Side-chain replacements in a minibinder against an archaeal macro domain protein

The target was a macro domain-containing protein from Euryarchaeota.

Target sequence: MSEIVNTDLLGVQRGVIVHQVNCRGAMGRGLALSIRKKWPVVYSEYRKLFSSGELILGEIQMVQVGPELYVCNLAGQDRWGTDSPKTDLGAYSLAWPIVSLEAENLGLPVYAPWMFGCGLAGGDWSIVQPMIEALCPEVIWARRDSGHTWERHENYRGF

Starting binder sequence: RRLAEALESAYGDPGDARIARRVLEALEEARKHNGPEGRRLLRRLLRRIRRQPPRSEEEIQEAFREFRRELRRAA

All structures and binding effects reported here came from computation rather than measurement.

The binding prediction for L3->N was no change. In the binder's first helix, L3 had packed against target M131. The asparagine lay against target A134 instead, while binder L24 lost that contact. The leucine therefore seemed dispensable, but the starting design remained the parent, the best design so far.

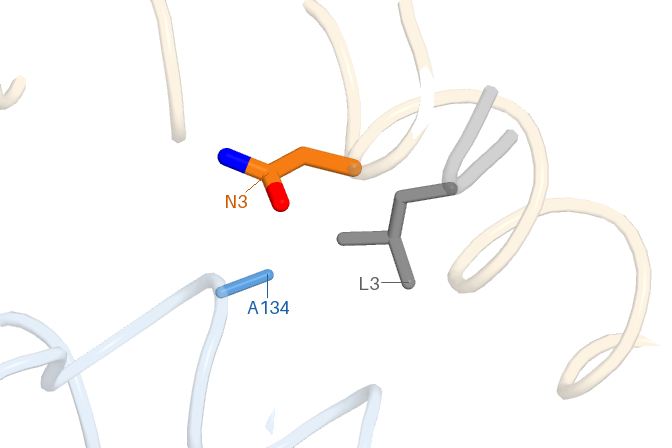
Binder L3->N near target A134, with the old binder superimposed on the new pose, the old side chain gray, the new one orange and the target blue. Dashes in these pictures mark polar contacts in a single prediction; the description keeps to bonds found in a majority of the models.

Predicted affinity following L46->A decreased relative to the parent. L46, in the binder's third helix, had packed against target L94 and I98, and the variant could not be placed reliably. A lone methyl group was probably too small to cover this hydrophobic pair.

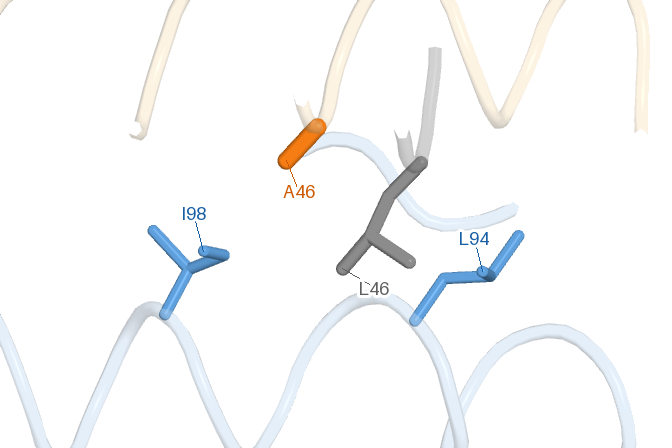
Binder L46->A with target L94 and I98.

The A4->E variant was predicted to bind much like the parent. Neither residue at this first-helix position contacted the target consistently, which may explain why the charge was tolerated. Binder L3 and Y11 picked up target A134 and G90, respectively, without evident benefit.

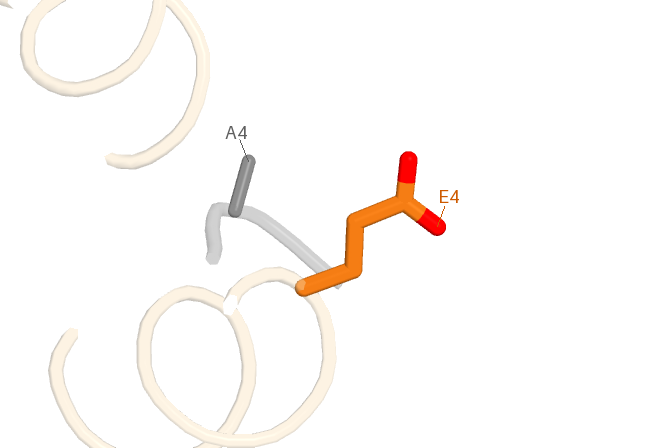
Binder A4->E, with no target residue close enough to be drawn.

Modelled binding after A20->I/L27->E/R39->E was reduced, and no dependable pose emerged. In the binder's second helix, A20 had grazed target S93, and L27 had packed against target P97, L101 and L135. Third-helix R39 had lain against target L101 and hydrogen-bonded to N105. Placing carboxylates on a hydrophobic patch and near target E102 was plausibly unfavorable, although no replacement was isolated.

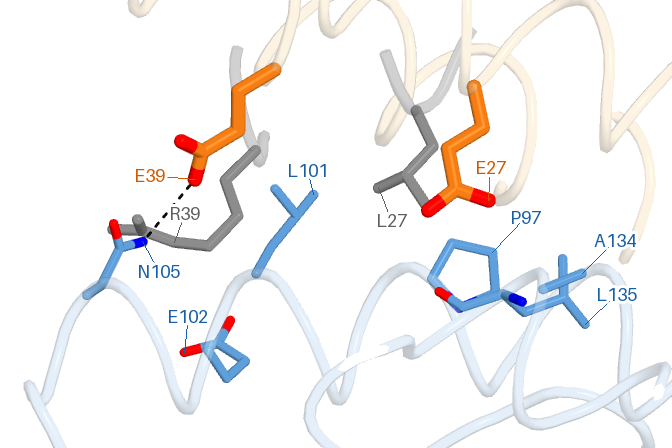
Binder L27->E and R39->E with target P97, L101, E102, N105, A134 and L135.

The R47->H variant was expected to keep the parent's affinity. Neither side chain at this third-helix position held a persistent target contact, so there was apparently little to lose. The starting design was retained.

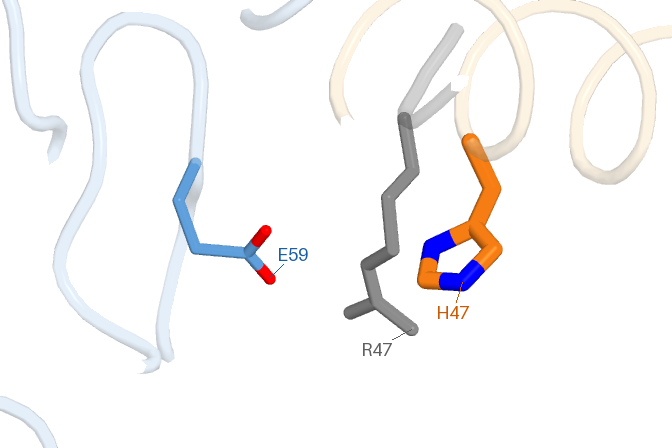
Binder R47->H near target E59.

The binding prediction for A6->I/Y11->L/R31->K was a gain. In the binder's first helix, I6 reached target P130 where alanine had made no lasting contact, and L11 added target M131 to the tyrosine's contact with L89. In the second helix, K31 kept the arginine's hydrogen bond to target S100 and salt bridge to E104, lost the bridge to E138, and packed against L101 and E104. Elsewhere, binder A10 gained target M131, L3 moved from M131 to A134, L24 lost A134, and L27 lost L135. The new nonpolar contacts may have outweighed these losses, but individual contributions were unresolved. This variant became the parent.

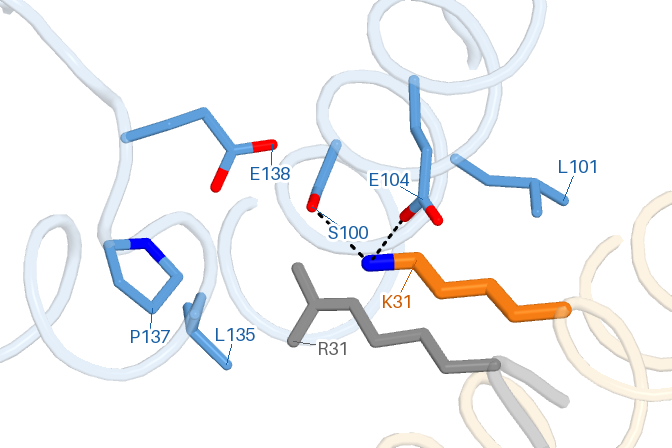
Binder R31->K with target S100, L101, E104, L135, P137 and E138.

Computed affinity following I6->V fell below that of the parent. Both binder residues packed against target P130, so the contacts did not explain the decline. Isoleucine's extra carbon may have covered the proline ring more fully.

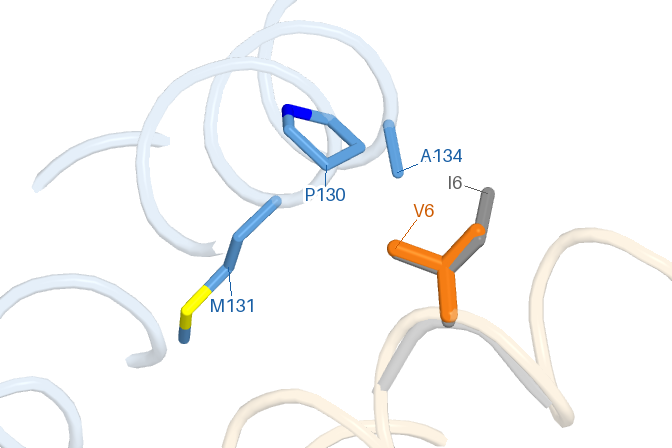
Binder I6->V with target P130, M131 and A134.

The R39->H variant was a weaker predicted binder than the parent. The histidine still packed against target L101, but its other packing contact and its hydrogen bond shifted from target N105 to E102. Arginine's longer reach and positive charge perhaps better suited this end of the acidic target helix.

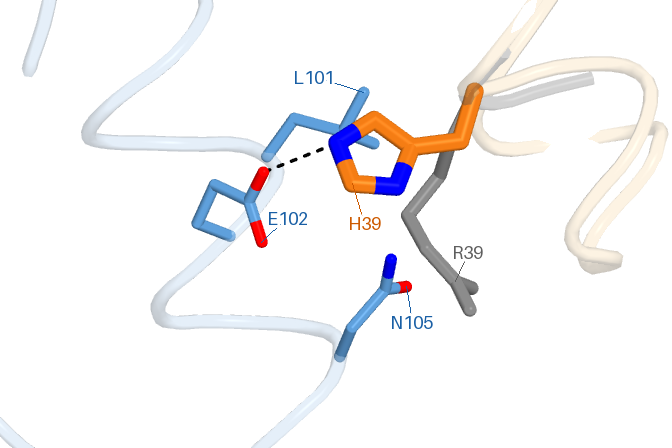
Binder R39->H with target L101, E102 and N105.

Binding after L24->Y was predicted to be reduced. L24, in the binder's second helix, had packed against target P97 and L135, whereas the tyrosine only brushed A134. Binder I6 gained target M131 as A10 lost it, and K31 stopped packing against target L101 and E104. The bulky, flat ring apparently fitted this site poorly.

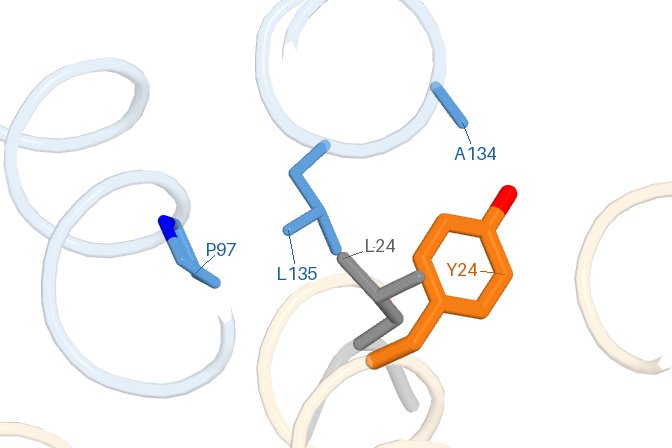
Binder L24->Y with target P97, A134 and L135.

The L46->V variant was expected to gain substantial affinity. Valine preserved the leucine's contacts with target L94 and I98, while binder L11 gained target S93 and L3 lost A134. These small shifts did not account for so large an effect. Given the earlier loss with alanine, valine may have been large enough to cover the patch yet compact enough to seat the helix better. The variant became the parent.

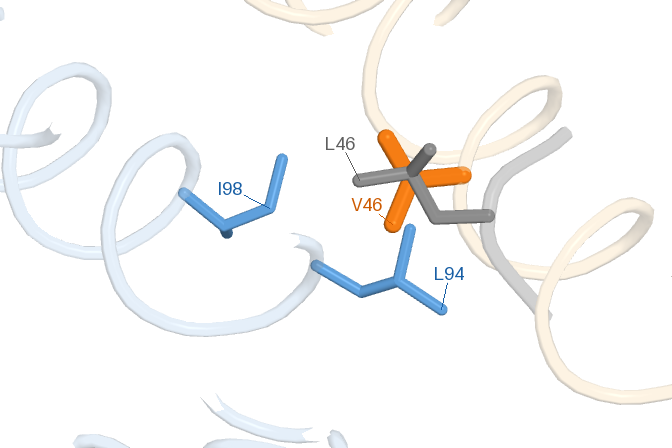
Binder L46->V with target L94 and I98.

The binding prediction for L24->I/R39->K/R50->G was a large loss. Binder I24 kept target L135 but lost P97, and K39 kept L101 but exchanged N105 for a salt bridge with E102. Third-helix R50 had packed along target I56, L57, G58, E59 and L94, hydrogen-bonding to the G58 backbone and pairing with E59. Glycine left only a glancing contact with L94. Binder R43 gained a hydrogen bond to the target I60 backbone, and L11 lost target S93. Removing R50 was a likely contributor, though it was not tested alone.

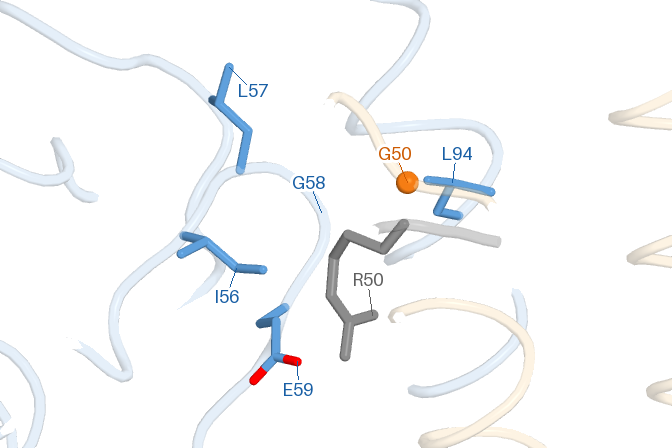
Binder R50->G with target I56, L57, G58, E59 and L94.

Predicted affinity following A30->L/V46->T/R47->G decreased sharply. Second-helix L30 packed against target L101, which alanine had only skimmed, but binder K31 and L42 lost that contact, and K31 lost its hydrogen bond to target S100. Binder T46 kept target L94 but not I98, and G47 removed a salt bridge that R47 made with target E59 in this parent. Crowding, a hydroxyl on a nonpolar patch and a helix-destabilizing glycine could each have contributed.

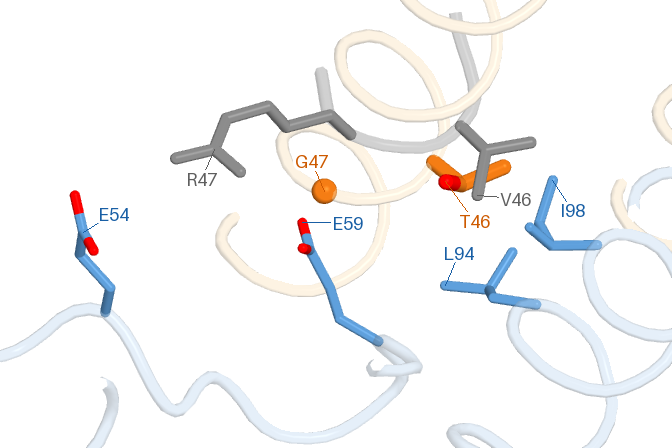
Binder V46->T and R47->G with target E54, E59, L94 and I98.

The A10->R/L27->I/R43->Q variant was a much weaker predicted binder than the parent and had no reliable pose. Binder A10 had packed against target M131, and L27 against P97 and L101. Third-helix R43 had lain against target I98 and formed a salt bridge with E102. Bulk and charge at position 10, altered branching at 27 and lost charge at 43 were all possible causes.

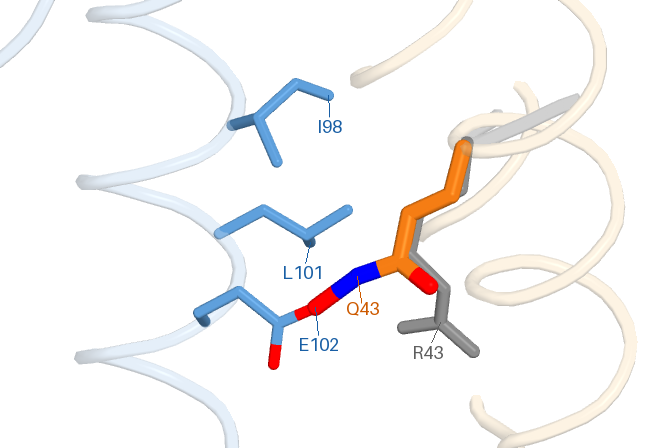
Binder R43->Q with target I98, L101 and E102.

Modelled binding after L24->H was reduced. Like tyrosine, histidine gave up target P97 and L135 and hardly reached A134. Binder L11 also lost target S93, and K31 lost L101. The two results suggested that this site preferred leucine's aliphatic shape to a ring with polar atoms.

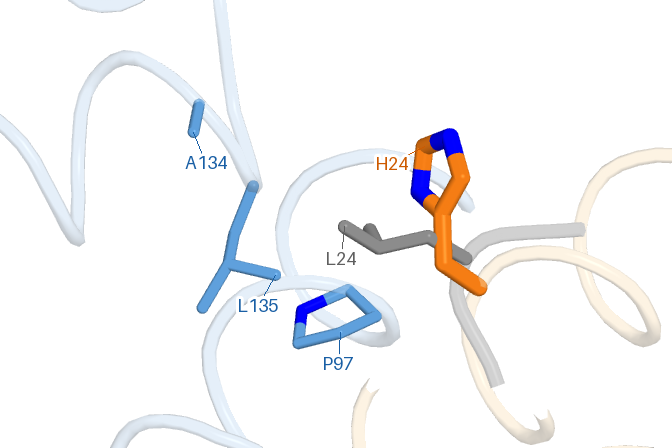
Binder L24->H with target P97, A134 and L135.

The L42->F variant was expected to gain affinity. In the binder's third helix, phenylalanine kept the leucine's contacts with target I98 and L101 and extended to P97. Binder K31 also packed against target S100 and restored the salt bridge to E138. The larger nonpolar ring probably covered the target helix more completely. This variant became the parent.

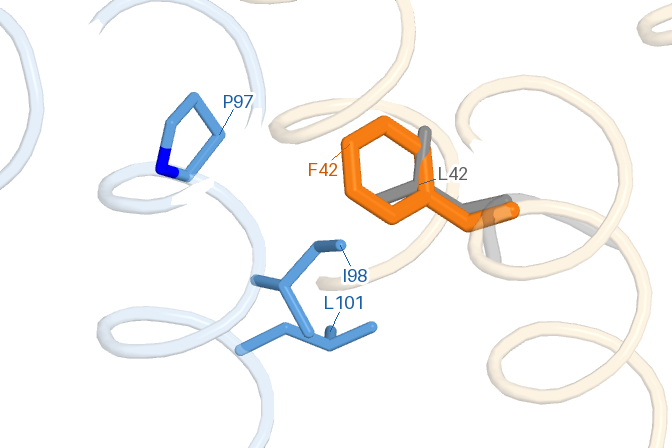
Binder L42->F with target P97, I98 and L101.

The binding prediction for L3->Y/R43->N/I49->L was a loss. Binder Y3 packed against target A134, which leucine had only grazed, and third-helix L49 retained the isoleucine's contact with target L94. Binder N43 lost target I98 and traded the E102 salt bridge for a hydrogen bond. Binder A30 gained target L101, while L24 lost P97. The shorter, neutral residue at 43 was a plausible but unisolated cause.

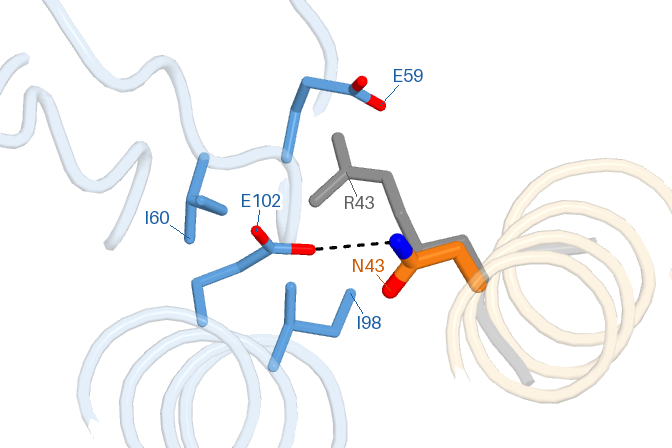
Binder R43->N with target E59, I60, I98 and E102.

The best design overall carried A6->I/Y11->L/R31->K/L42->F/L46->V. It had a confidently modelled interface and was predicted to bind far better than the starting design.

Final binder sequence: RRLAEILESALGDPGDARIARRVLEALEEAKKHNGPEGRRLFRRLVRRIRRQPPRSEEEIQEAFREFRRELRRAA

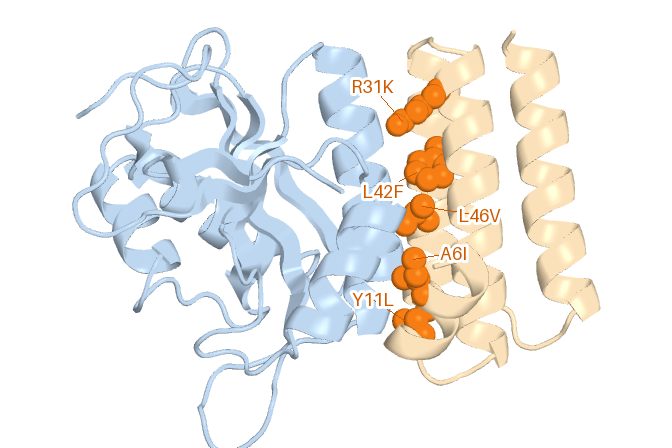
The final complex, with the target pale blue, the binder pale orange and side chains that differ from the start shown as orange spheres.

The predictions favored closely fitted nonpolar side chains over target L94, P97, I98, L101 and L135. Single replacements supported valine at binder position 46, phenylalanine at 42 and leucine at 24, with V23, L27 and I49 completing the surface. In the binder's first helix, isoleucine was preferred to valine against target P130, while A10 and L11 covered target M131.

Long, basic side chains bordered this core: binder K31 at target E104 and E138, R39 at N105, R43 at E102, and R50 along I56 to E59. Of these, only R39 was tested alone. Binder positions 3, 4 and 47 tolerated polar replacements in the starting design. The predictions argued against alanine at 46, tyrosine or histidine at 24 and histidine at 39 and, less directly, against polar groups in the core or removal of the bordering positive charges.